# Designing an antibody Fv against ApaG

The target is the bacterial protein ApaG: MDHLDPNRLIKIDVVTRFLPEQSDQESHRFVFAYDITISNQLNQPVQLLSRRWVVTDGNEHVQEIEGEGVVGEQPVIQPNESYQYTSGTVLATRVGSMYGHYTMETASGERFDAPIPAFTLAQPNALH

The starting Fv, numbered sequentially along its heavy and light chains: VH: EVQLVESGGGLVQPGGSLRLSCAASGYLLIFSKTNWVRQAPGKGLEWVGRIYPLSGSIQYSGKFKGRFTISADTSKNTAYLQMNSLRAEDTAVYYCARERENTLVSFKVWGQGTLVTVSS VL: DIQMTQSPSSLSASVGDRVTITCRSSQSLTRFLSPIKLEWYQQKPGKAPKLLIYKASNLLSGVPSRFSGSGSGTDFTLTISSLQPEDFATYYCFQALSIPLTFGQGTKVEIK

In silico complex, binder last:
């Protein structure tokens, strides 16, 4: 019990929003925002290096997205602190899902993937 | 086909006001930071400020605080620079530039600029 | 505020020459565990600036390999290994570490 996998000590909370003013049903454009809070429960700083997303729409089309950082940053999150950011995606369907991970590095140089549990993107009332 | 087009420049007297527009096409402006950068004739580049409409974040160079206001209308996919109490030293070409959310580069895409001339 | 100072203010060189432009920041751009937020831009007369290099040394895709960047802390260098006629332009360094974001005053490169 001397070492916990560091990914178990990175808490990721996601809140999603549908953006009706940016969406257009006739063009099959459904725009969503997601607000993410990343909390570092390790006893040392951790840096977010990159992210990878798997996005699945309601027609089961899968898109993979990856890149360095988030919102143009590779934040260093101090012990017991959180980093918040907002981003978004476009779906061809009213409903879809996302999951993925952040690749992180501790101040001691250990790299790991912090998993992002799957979450639903849905136009209001689309799940009825 | 990502493009930015500035408009609204022109001749204005000292003390006047002018609103510049930055119309974006080929991407959703709400998902990007839009920066304003100016360049006085024969001079260097100067960052004015930026807006990230999705989060509501707006940041300014302190030099322009209180005189310039950045905003966006995401339904028109357009960012704005409202300039008040204009002075001769505000004469410049004003650029808007896209800063993408998912990269670590700053200004990869620029508009062509719009000239503001502040003269009696 | 972080001030960015370039040297020289201008230079003249021949096609094929190696050209070096320096940029000094008033504060270190090196932070613990953070990328170096230093960029180089090229601007030709009447045109918008064009990004060449980010993170001090990363060449943007599509930029010719004769361009390179180096440095850390407060001292940074843009190098053109073999100057070409199309490289006639003004070059700016830029820091994106701290608000306000700031450019150097520029270096004009003239081809003889």
């Amino acid at each position: 019990m001397d070492h916990l996998d560091p990914n178990r000590l990175i808490k990721i909370d996601v809140v999603t929003r549908f953006l009706p003013e940016q969406s257009d049903q006739e063009s099959h454009r459904f725009v969503f925002a997601y607000d993410i809070t990343i909390s570092n429960q390790l006893n040392q700083p951790v840096q977010l290096l990159s992210r990878r997303w798997v996005v699945t729409d309601g027609n089961e089309h899968v898109q993979e997205i990856e890149g360095e950082g988030v919102v143009g940053e590779q934040p260093v999150i101090q012990p017991n602190e959180s980093y918040q950011y907002t981003s978004g995606t476009v779906l061809a369907t009213r409903v879809g899902s996302m999951y993925g991970h952040y690749t992180m590095e501790t101040a001691s140089g250990e790299r790991f993937d912090a998993p992002i549990p799957a979450f639903t993107l849905a136009q209001p009332n689309a799940l009825h | 086909e990502v493009q930015l087009v500035e408009s609204g420049g022109g001749l204005v007297q000292p003390g006047g006001s002018l609103r510049l527009s930055c119309a974006a096409s080929g991407y959703l402006l709400i998902f990007s930071k839009t920066n304003w950068v100016r360049q006085a004739p024969g001079k260097g580049l100067e960052w004015v400020g930026r807006i990230y409409p999705l989060s509501g974040s707006i940041q300014y160079s302190g030099k322009f605080k209180g005189r310039f206001t950045i905003s966006a209308d995401t339904s028109k996919n357009t960012a704005y620079l409202q300039m008040n109490s204009l002075r001769a030293e505000d004469t410049a070409v004003y650029y808007c530039a896209r800063e993408r959310e998912n990269t670590l580069v700053s200004f990869k895409v620029w508009g062509q600029g719009t000239l503001v001339t502040v003269s009696s | 505020d972080i001030q960015m100072t370039q040297s020289p203010s201008s230079l003249s060189a021949s096609v094929g020459d190696r050209v070096t432009i320096t940029c000094r920041s008033s504060q270190s751009l090196t932070r613990f565990l953070s990328p170096i937020k230093l960029e180089w831009y090229q601007q030709k007369p009447g045109k918008a600036p064009k990004l060449l290099i980010y993170k001090a040394s990363n060449l943007l895709s599509g930029v010719p390999s004769r361009f390179s960047g180096s440095g850390s802390g407060t001292d940074f260098t843009l190098t053109i290994s073999s100057l070409q006629p199309e490289d006639f332009a003004t070059y700016y360094c830029f820091q994106a570490l701290s608000i306000p974001l700031t450019f150097g005053q520029g270096t004009k490169v003239e081809i003889k």

All structures and binding outcomes described here come from computation, not from measurement.

1. The first design is heavy L54V/V105A with light T30N. Heavy L54 lies against target A33, T86 and S87, while the other two residues make no lasting contact. Computed binding goes up, and this design becomes the reference. Heavy V54 touches only target T86, but heavy F31 now reaches target S87 and heavy N102 forms a backbone hydrogen bond with target E68. The shorter side chain may give the neighboring phenylalanine room, though its effect is not isolated.

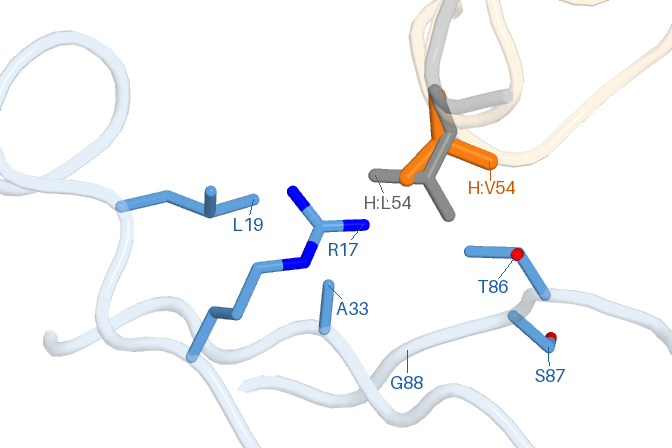
Heavy L54V near target A33, T86 and S87, with the old side chain gray, the new one orange and target residues blue. Dashes in these pictures mark polar contacts in a single prediction; only those that persist from model to model count as bonds in the text.

2. Heavy F31M/S55L is paired with light L33Y. Heavy F31 covers target L19, V31 and S87 to T89, heavy S55 grazes target T86, and light L33 contacts target Q47, V76 and A107. Predicted affinity falls. Heavy L55 meets target T86, but heavy M31 shifts to target G88 through V90, and light Y33 keeps only target V76. Heavy K33 and Y52 also lose their hydrogen bonds. A flexible methionine probably covers this surface less well than a flat ring.

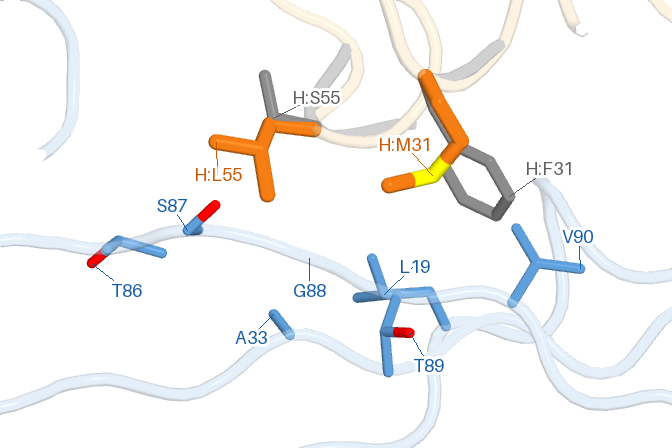
Heavy F31M/S55L near target L19 and T86 to V90, with the old binder superimposed on the new pose.

3. This design combines heavy Y52V with light L33S/K55R. Heavy Y52 rests on target V71 and hydrogen-bonds to the backbone of target T86; light L33 sits by target Q47, V76 and A107; light K55 pairs with target E68. The changes are predicted to impair binding. Light R55 preserves the salt bridge, but heavy V52 loses contact and light S33 retains only a backbone bond to target Q47. Lost packing at the two shortened side chains is the likely cost.

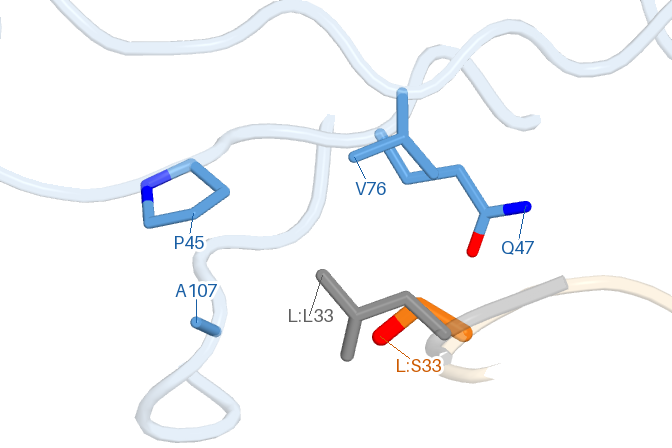
Light L33S beside target Q47, V76 and A107.

4. Next come heavy N102S/L104V and light K37Y/Y54F. Heavy N102 bonds to the target E68 backbone, and heavy L104 lies across target E68 and G72 to Q74. Light K37 forms a salt bridge with target E73, and light Y54 brushes target E68. Computed binding is essentially unchanged, so the reference stays. Both heavy positions lose contacts and light F54 has none, while light Y37 hydrogen-bonds to target Q74, perhaps offsetting the losses.

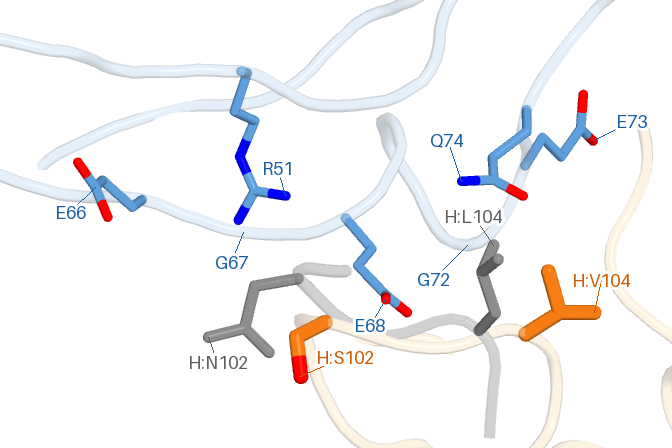
Heavy N102S/L104V near target E68 and G72 to Q74.

5. In heavy I30Y/F31Y/R100G/N102K, I30 normally touches target Q22, F31 covers the patch around target G88, R100 skims target G72, and N102 bonds to target E68. The set is predicted to destabilize the complex severely. No reliable pose emerges, so contacts cannot identify the cause. Crowding by adjacent tyrosines and a loop loosened by glycine are both possible.

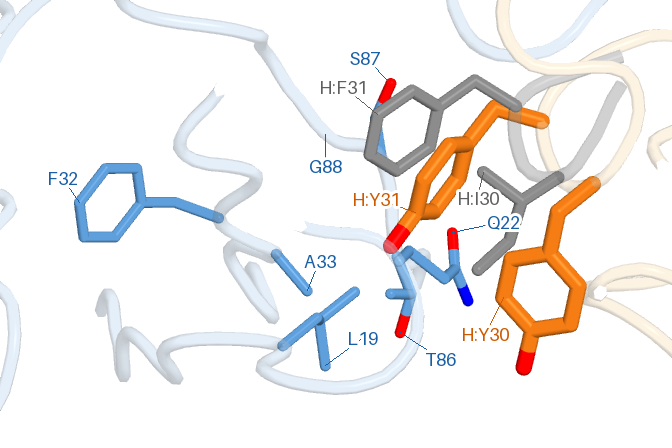
Heavy I30Y/F31Y near target L19, Q22 and T86 to G88.

6. Heavy Y52F/V54L/L104F alters two residues that contact target T86 and the leucine spanning target E68 to Q74. Predicted affinity falls sharply. Heavy F104 keeps the same partners, but F52, lacking a hydroxyl, loses its hydrogen bond and scarcely reaches the target. Heavy L54 regains target S87 as heavy F31 loses it, and heavy K33 and N102 lose their bonds. The missing hydroxyl and competition around target S87 are plausible causes.

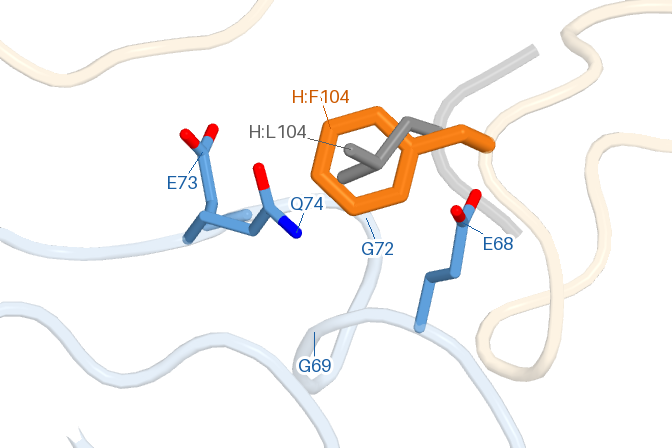
Heavy L104F beside target E68 and G72 to Q74.

7. The changes are heavy L28Y/F31Y/E101D. Heavy L28 touches target V31 and V90, F31 covers the adjoining patch, and E101 pairs its backbone with target V71 and G72. Computed binding drops steeply. Heavy Y31 gains hydrogen bonds to the backbone of target F32 and T89, and heavy D101 engages target R51 and S87. However, the binder gives up packing on target L19 and V31 and the bond to target G72. The new polar contacts may not repay these losses and the cost of shedding water.

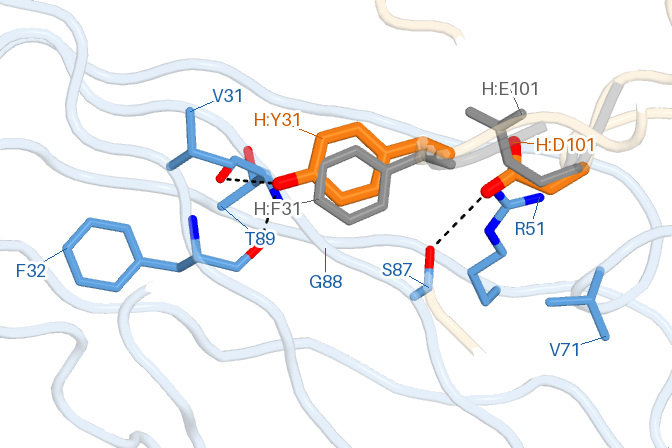
Heavy F31Y/E101D near target F32, R51, V71 and S87 to T89.

8. Heavy S57N/N102D joins light S34Q/L97Q. Heavy N102 bonds to the target E68 backbone, light S34 grazes target Q47, Q74 and V76, and the other two make no stable contact. The design is predicted to stabilize the complex and becomes the reference. Heavy D102 keeps the backbone bond, and light Q34 settles against target V76. The added negative charge may suit nearby target R51, although heavy D102 forms no salt bridge here.

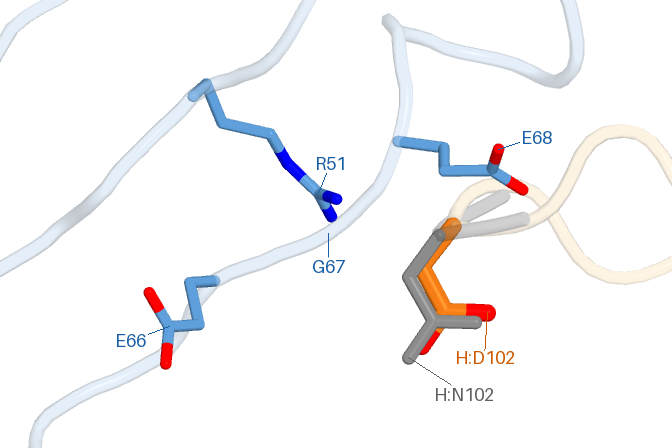
Heavy N102D near target R51 and E66 to E68.

9. This design carries heavy L28P/K33V and light F32Y/Q34F. In the reference, heavy L28 touches target V31, heavy K33 bonds to the target V71 backbone, and light F32 and Q34 contact target P45 and V76, respectively. The changes are predicted to impair binding greatly. Light F34 keeps its partner, but heavy V33 and light Y32 disengage, and heavy P28 moves to target V90. Heavy E101 also loses its bond to target G72, so the damage appears spread over several loops.

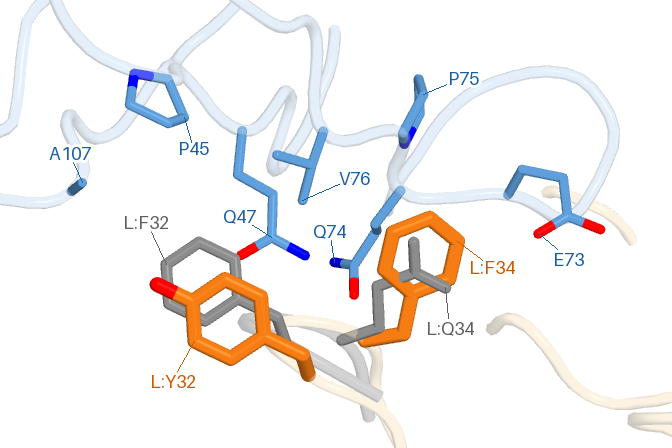
Light F32Y/Q34F near target P45, Q74 and V76.

10. Heavy V54L/D102N restores two starting residues, replacing the valine on target T86 and the aspartate bonded to target E68. Computed binding goes down markedly. Heavy N102 retains the backbone bond. Heavy L54 again reaches target S87, while heavy F31 loses target L19 and S87 and heavy T74 loses its bond to target Q22. Together with designs 1 and 6, this suggests that leucine displaces the phenylalanine, though the lost charge may also matter.

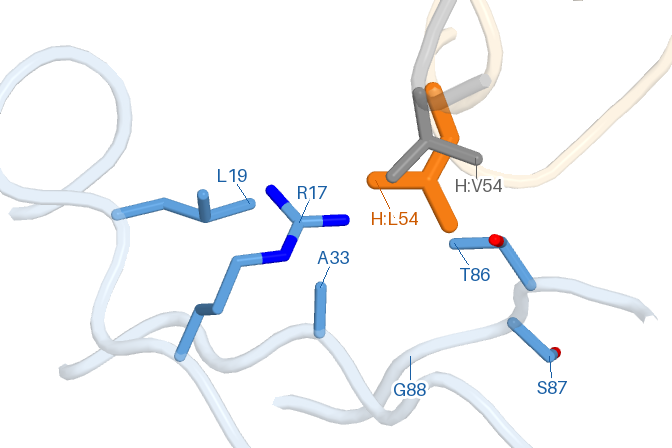
Heavy V54L near target L19, A33, T86 and S87.

11. Heavy F31L/R100K accompanies light L33F. Heavy F31 contacts target L19, V31, S87 and G88, heavy R100 brushes target G72, and light L33 contacts target Q47, V76 and A107. Predicted affinity falls. Light F33 keeps all three partners, heavy K100 has none, and heavy L31 reaches only target G88 and T89. Hydrophobicity alone seems insufficient at heavy position 31, where the breadth of the ring probably counts.

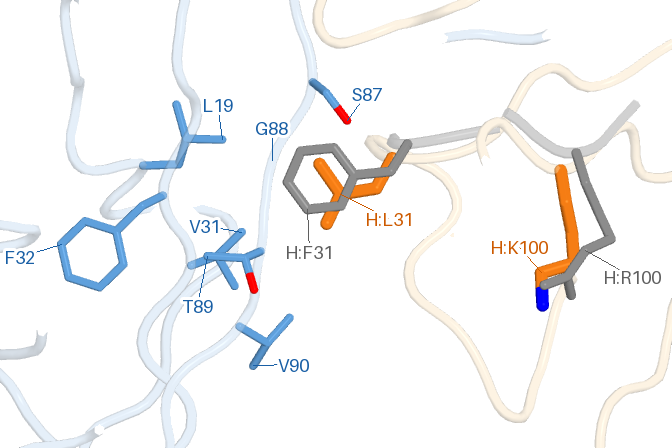
Heavy F31L/R100K with target L19, V31 and S87 to V90.

12. Consider heavy L28Y/E101Y/L104P. Heavy L28 touches target V31; E101 has a salt bridge to target R51 and backbone bonds to target V71 and G72; L104 spans target E68 and G72 to Q74. A large destabilization of the complex is predicted. Heavy Y28 shifts to target R29 and V90, Y101 merely leans on target R51, and P104 keeps only target E68 and Q74. Proline restricts the backbone and may, with the bulky tyrosine, pull CDR-H3 out of register.

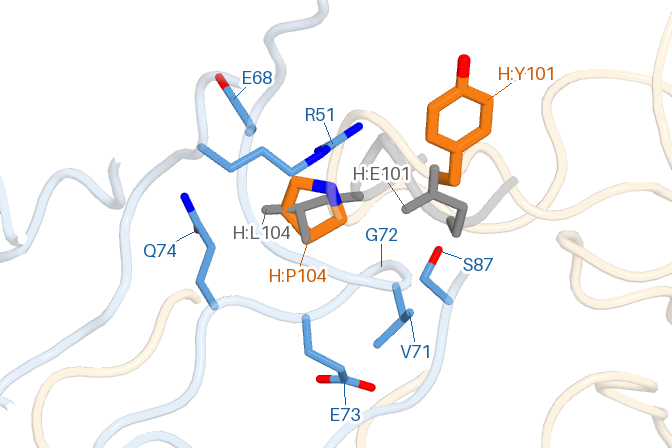
Heavy E101Y/L104P near target R51, E68 and V71 to Q74.

13. Here heavy Y52H/T103A is combined with light F32Y/L33F. Heavy Y52 engages target V71 and T86, heavy T103 skims target E68 and G72, light F32 touches target P45, and light L33 contacts target Q47, V76 and A107. Predicted affinity falls a long way. Heavy A103 and light F33 behave much like their predecessors, but light Y32 leaves target P45 and heavy H52 hardly meets its partners, probably because histidine is too short. Heavy D102 trades its backbone bond for a salt bridge to target R51.

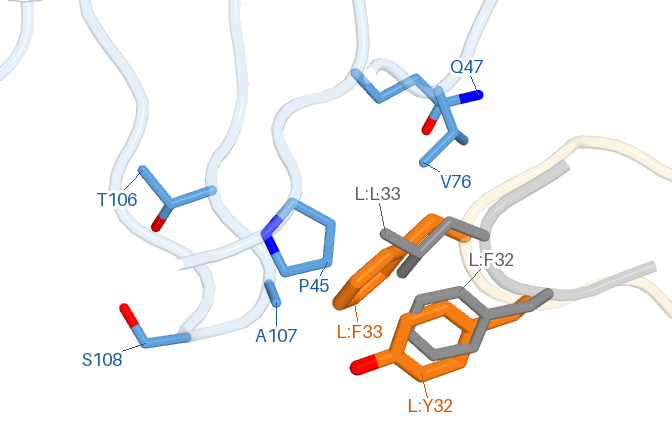
Light F32Y/L33F near target P45, Q47, V76 and A107.

14. Heavy F31I/S55R replaces the ring on target L19, V31, S87 and G88 and a serine at the edge of target T86. Computed binding goes down substantially. Heavy R55 lies against target T86, but heavy I31 retains only target G88, and heavy K33 and T74 lose hydrogen bonds. A branched aliphatic side chain again appears unable to cover what phenylalanine does.

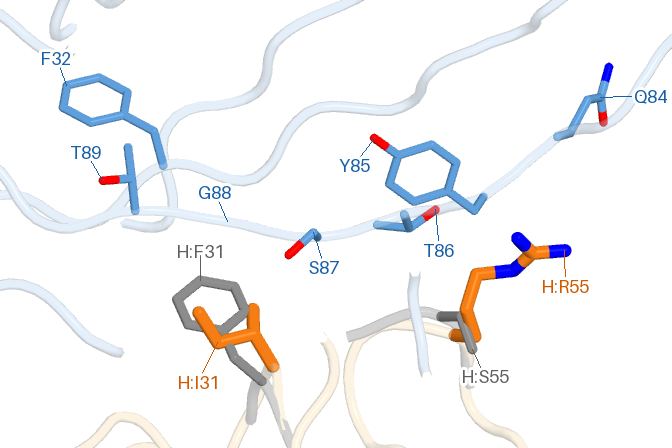
Heavy F31I/S55R beside target T86 to T89.

15. The design is heavy E101I/D102Y with light L33Y. The two acidic residues bond to target R51, V71, G72 and E68, while light L33 packs against target V76 and A107. These changes are predicted to impair binding. Heavy I101 holds only target V71, and heavy Y102 exchanges its backbone bond for packing on target R51 and I65. Light Y33 gains a hydrogen bond to target A107 but leaves target V76. Removing both negative charges near an arginine is a likely cost.

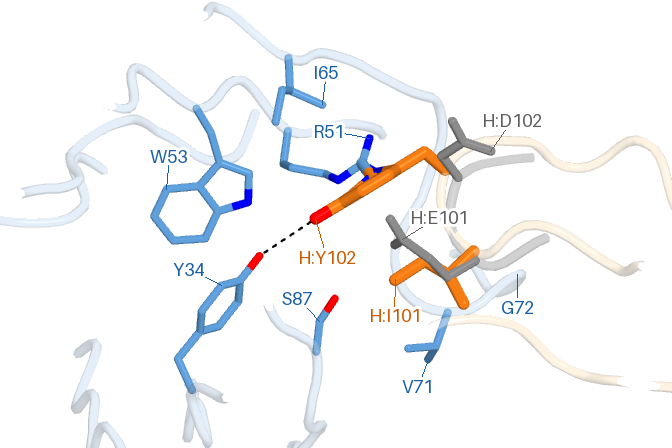
Heavy E101I/D102Y near target R51, I65, V71 and G72.

16. Heavy N57D and light Q34G change a residue without lasting contacts and one resting on target V76. Predicted affinity holds about level, and the reference is retained. Heavy D57 stays clear of the target, light G34 makes a backbone bond to target Q47, and light L33 adds packing there. Neither original side chain seems essential.

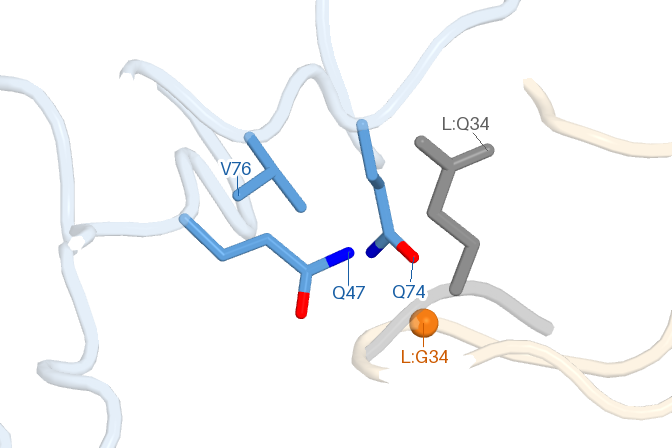
Light Q34G near target Q47, Q74 and V76.

17. Light K55V/N58T replaces the lysine paired with target E68 and an asparagine with no stable contact. The pair is predicted to improve binding and becomes the reference. Neither new residue engages the target, and heavy K33 loses its bond to target V71. However, heavy T103 now hydrogen-bonds to target E68, light R31 forms a salt bridge with target E73, and light F32 reaches target V76. Releasing the glutamate may let the loops settle more favorably, but the two changes are not tested separately.

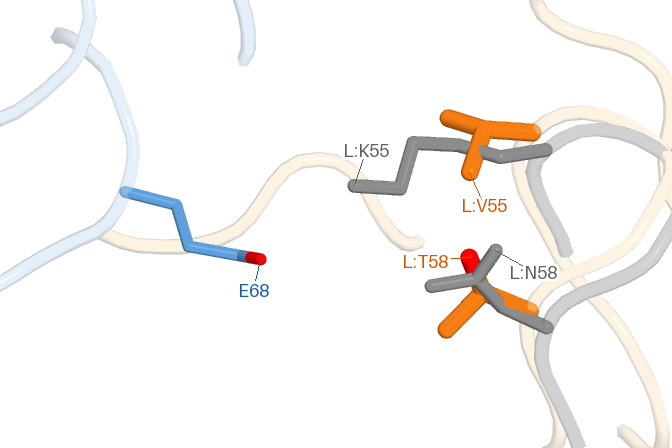
Light K55V/N58T with target E68.

Design 17 is the best overall, with a confidently modelled interface and far better predicted binding than the start. It carries heavy L54V/S57N/N102D/V105A and light T30N/S34Q/K55V/N58T/L97Q.

Its sequence is: VH: EVQLVESGGGLVQPGGSLRLSCAASGYLLIFSKTNWVRQAPGKGLEWVGRIYPVSGNIQYSGKFKGRFTISADTSKNTAYLQMNSLRAEDTAVYYCAREREDTLASFKVWGQGTLVTVSS VL: DIQMTQSPSSLSASVGDRVTITCRSSQSLNRFLQPIKLEWYQQKPGKAPKLLIYVASTLLSGVPSRFSGSGSGTDFTLTISSLQPEDFATYYCFQAQSIPLTFGQGTKVEIK

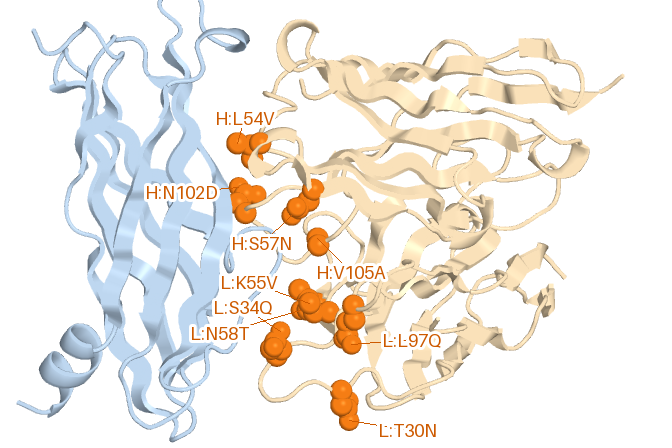
The final complex, with the target pale blue, the binder pale orange and side chains that differ from the start as orange spheres.

Because the changes come in groups, these preferences are inferences. On the target surface formed by L19, V31 and T86 to T89, the predictions favor phenylalanine at heavy 31, a compact valine at heavy 54, and tyrosine at heavy 52, whose hydroxyl reaches the target T86 backbone. Every design replacing heavy F31 or Y52, or restoring heavy L54, has lower computed binding.

In CDR-H3, the predictions favor acidic heavy E101 and D102 near target R51, with backbone bonds to target E68, V71 and G72, and leucine at heavy 104 against target E68, E73 and Q74. On the light chain, they favor nonpolar F32 and L33 over target P45, V76 and A107, with basic R31 and K37 facing target E73. Light 34 and heavy 57 appear tolerant, and the salt bridge from light 55 is dispensable. The predictions argue against disturbing the CDR-H3 backbone pairing, and against trading established nonpolar packing for extra hydroxyl groups or hydrogen bonds.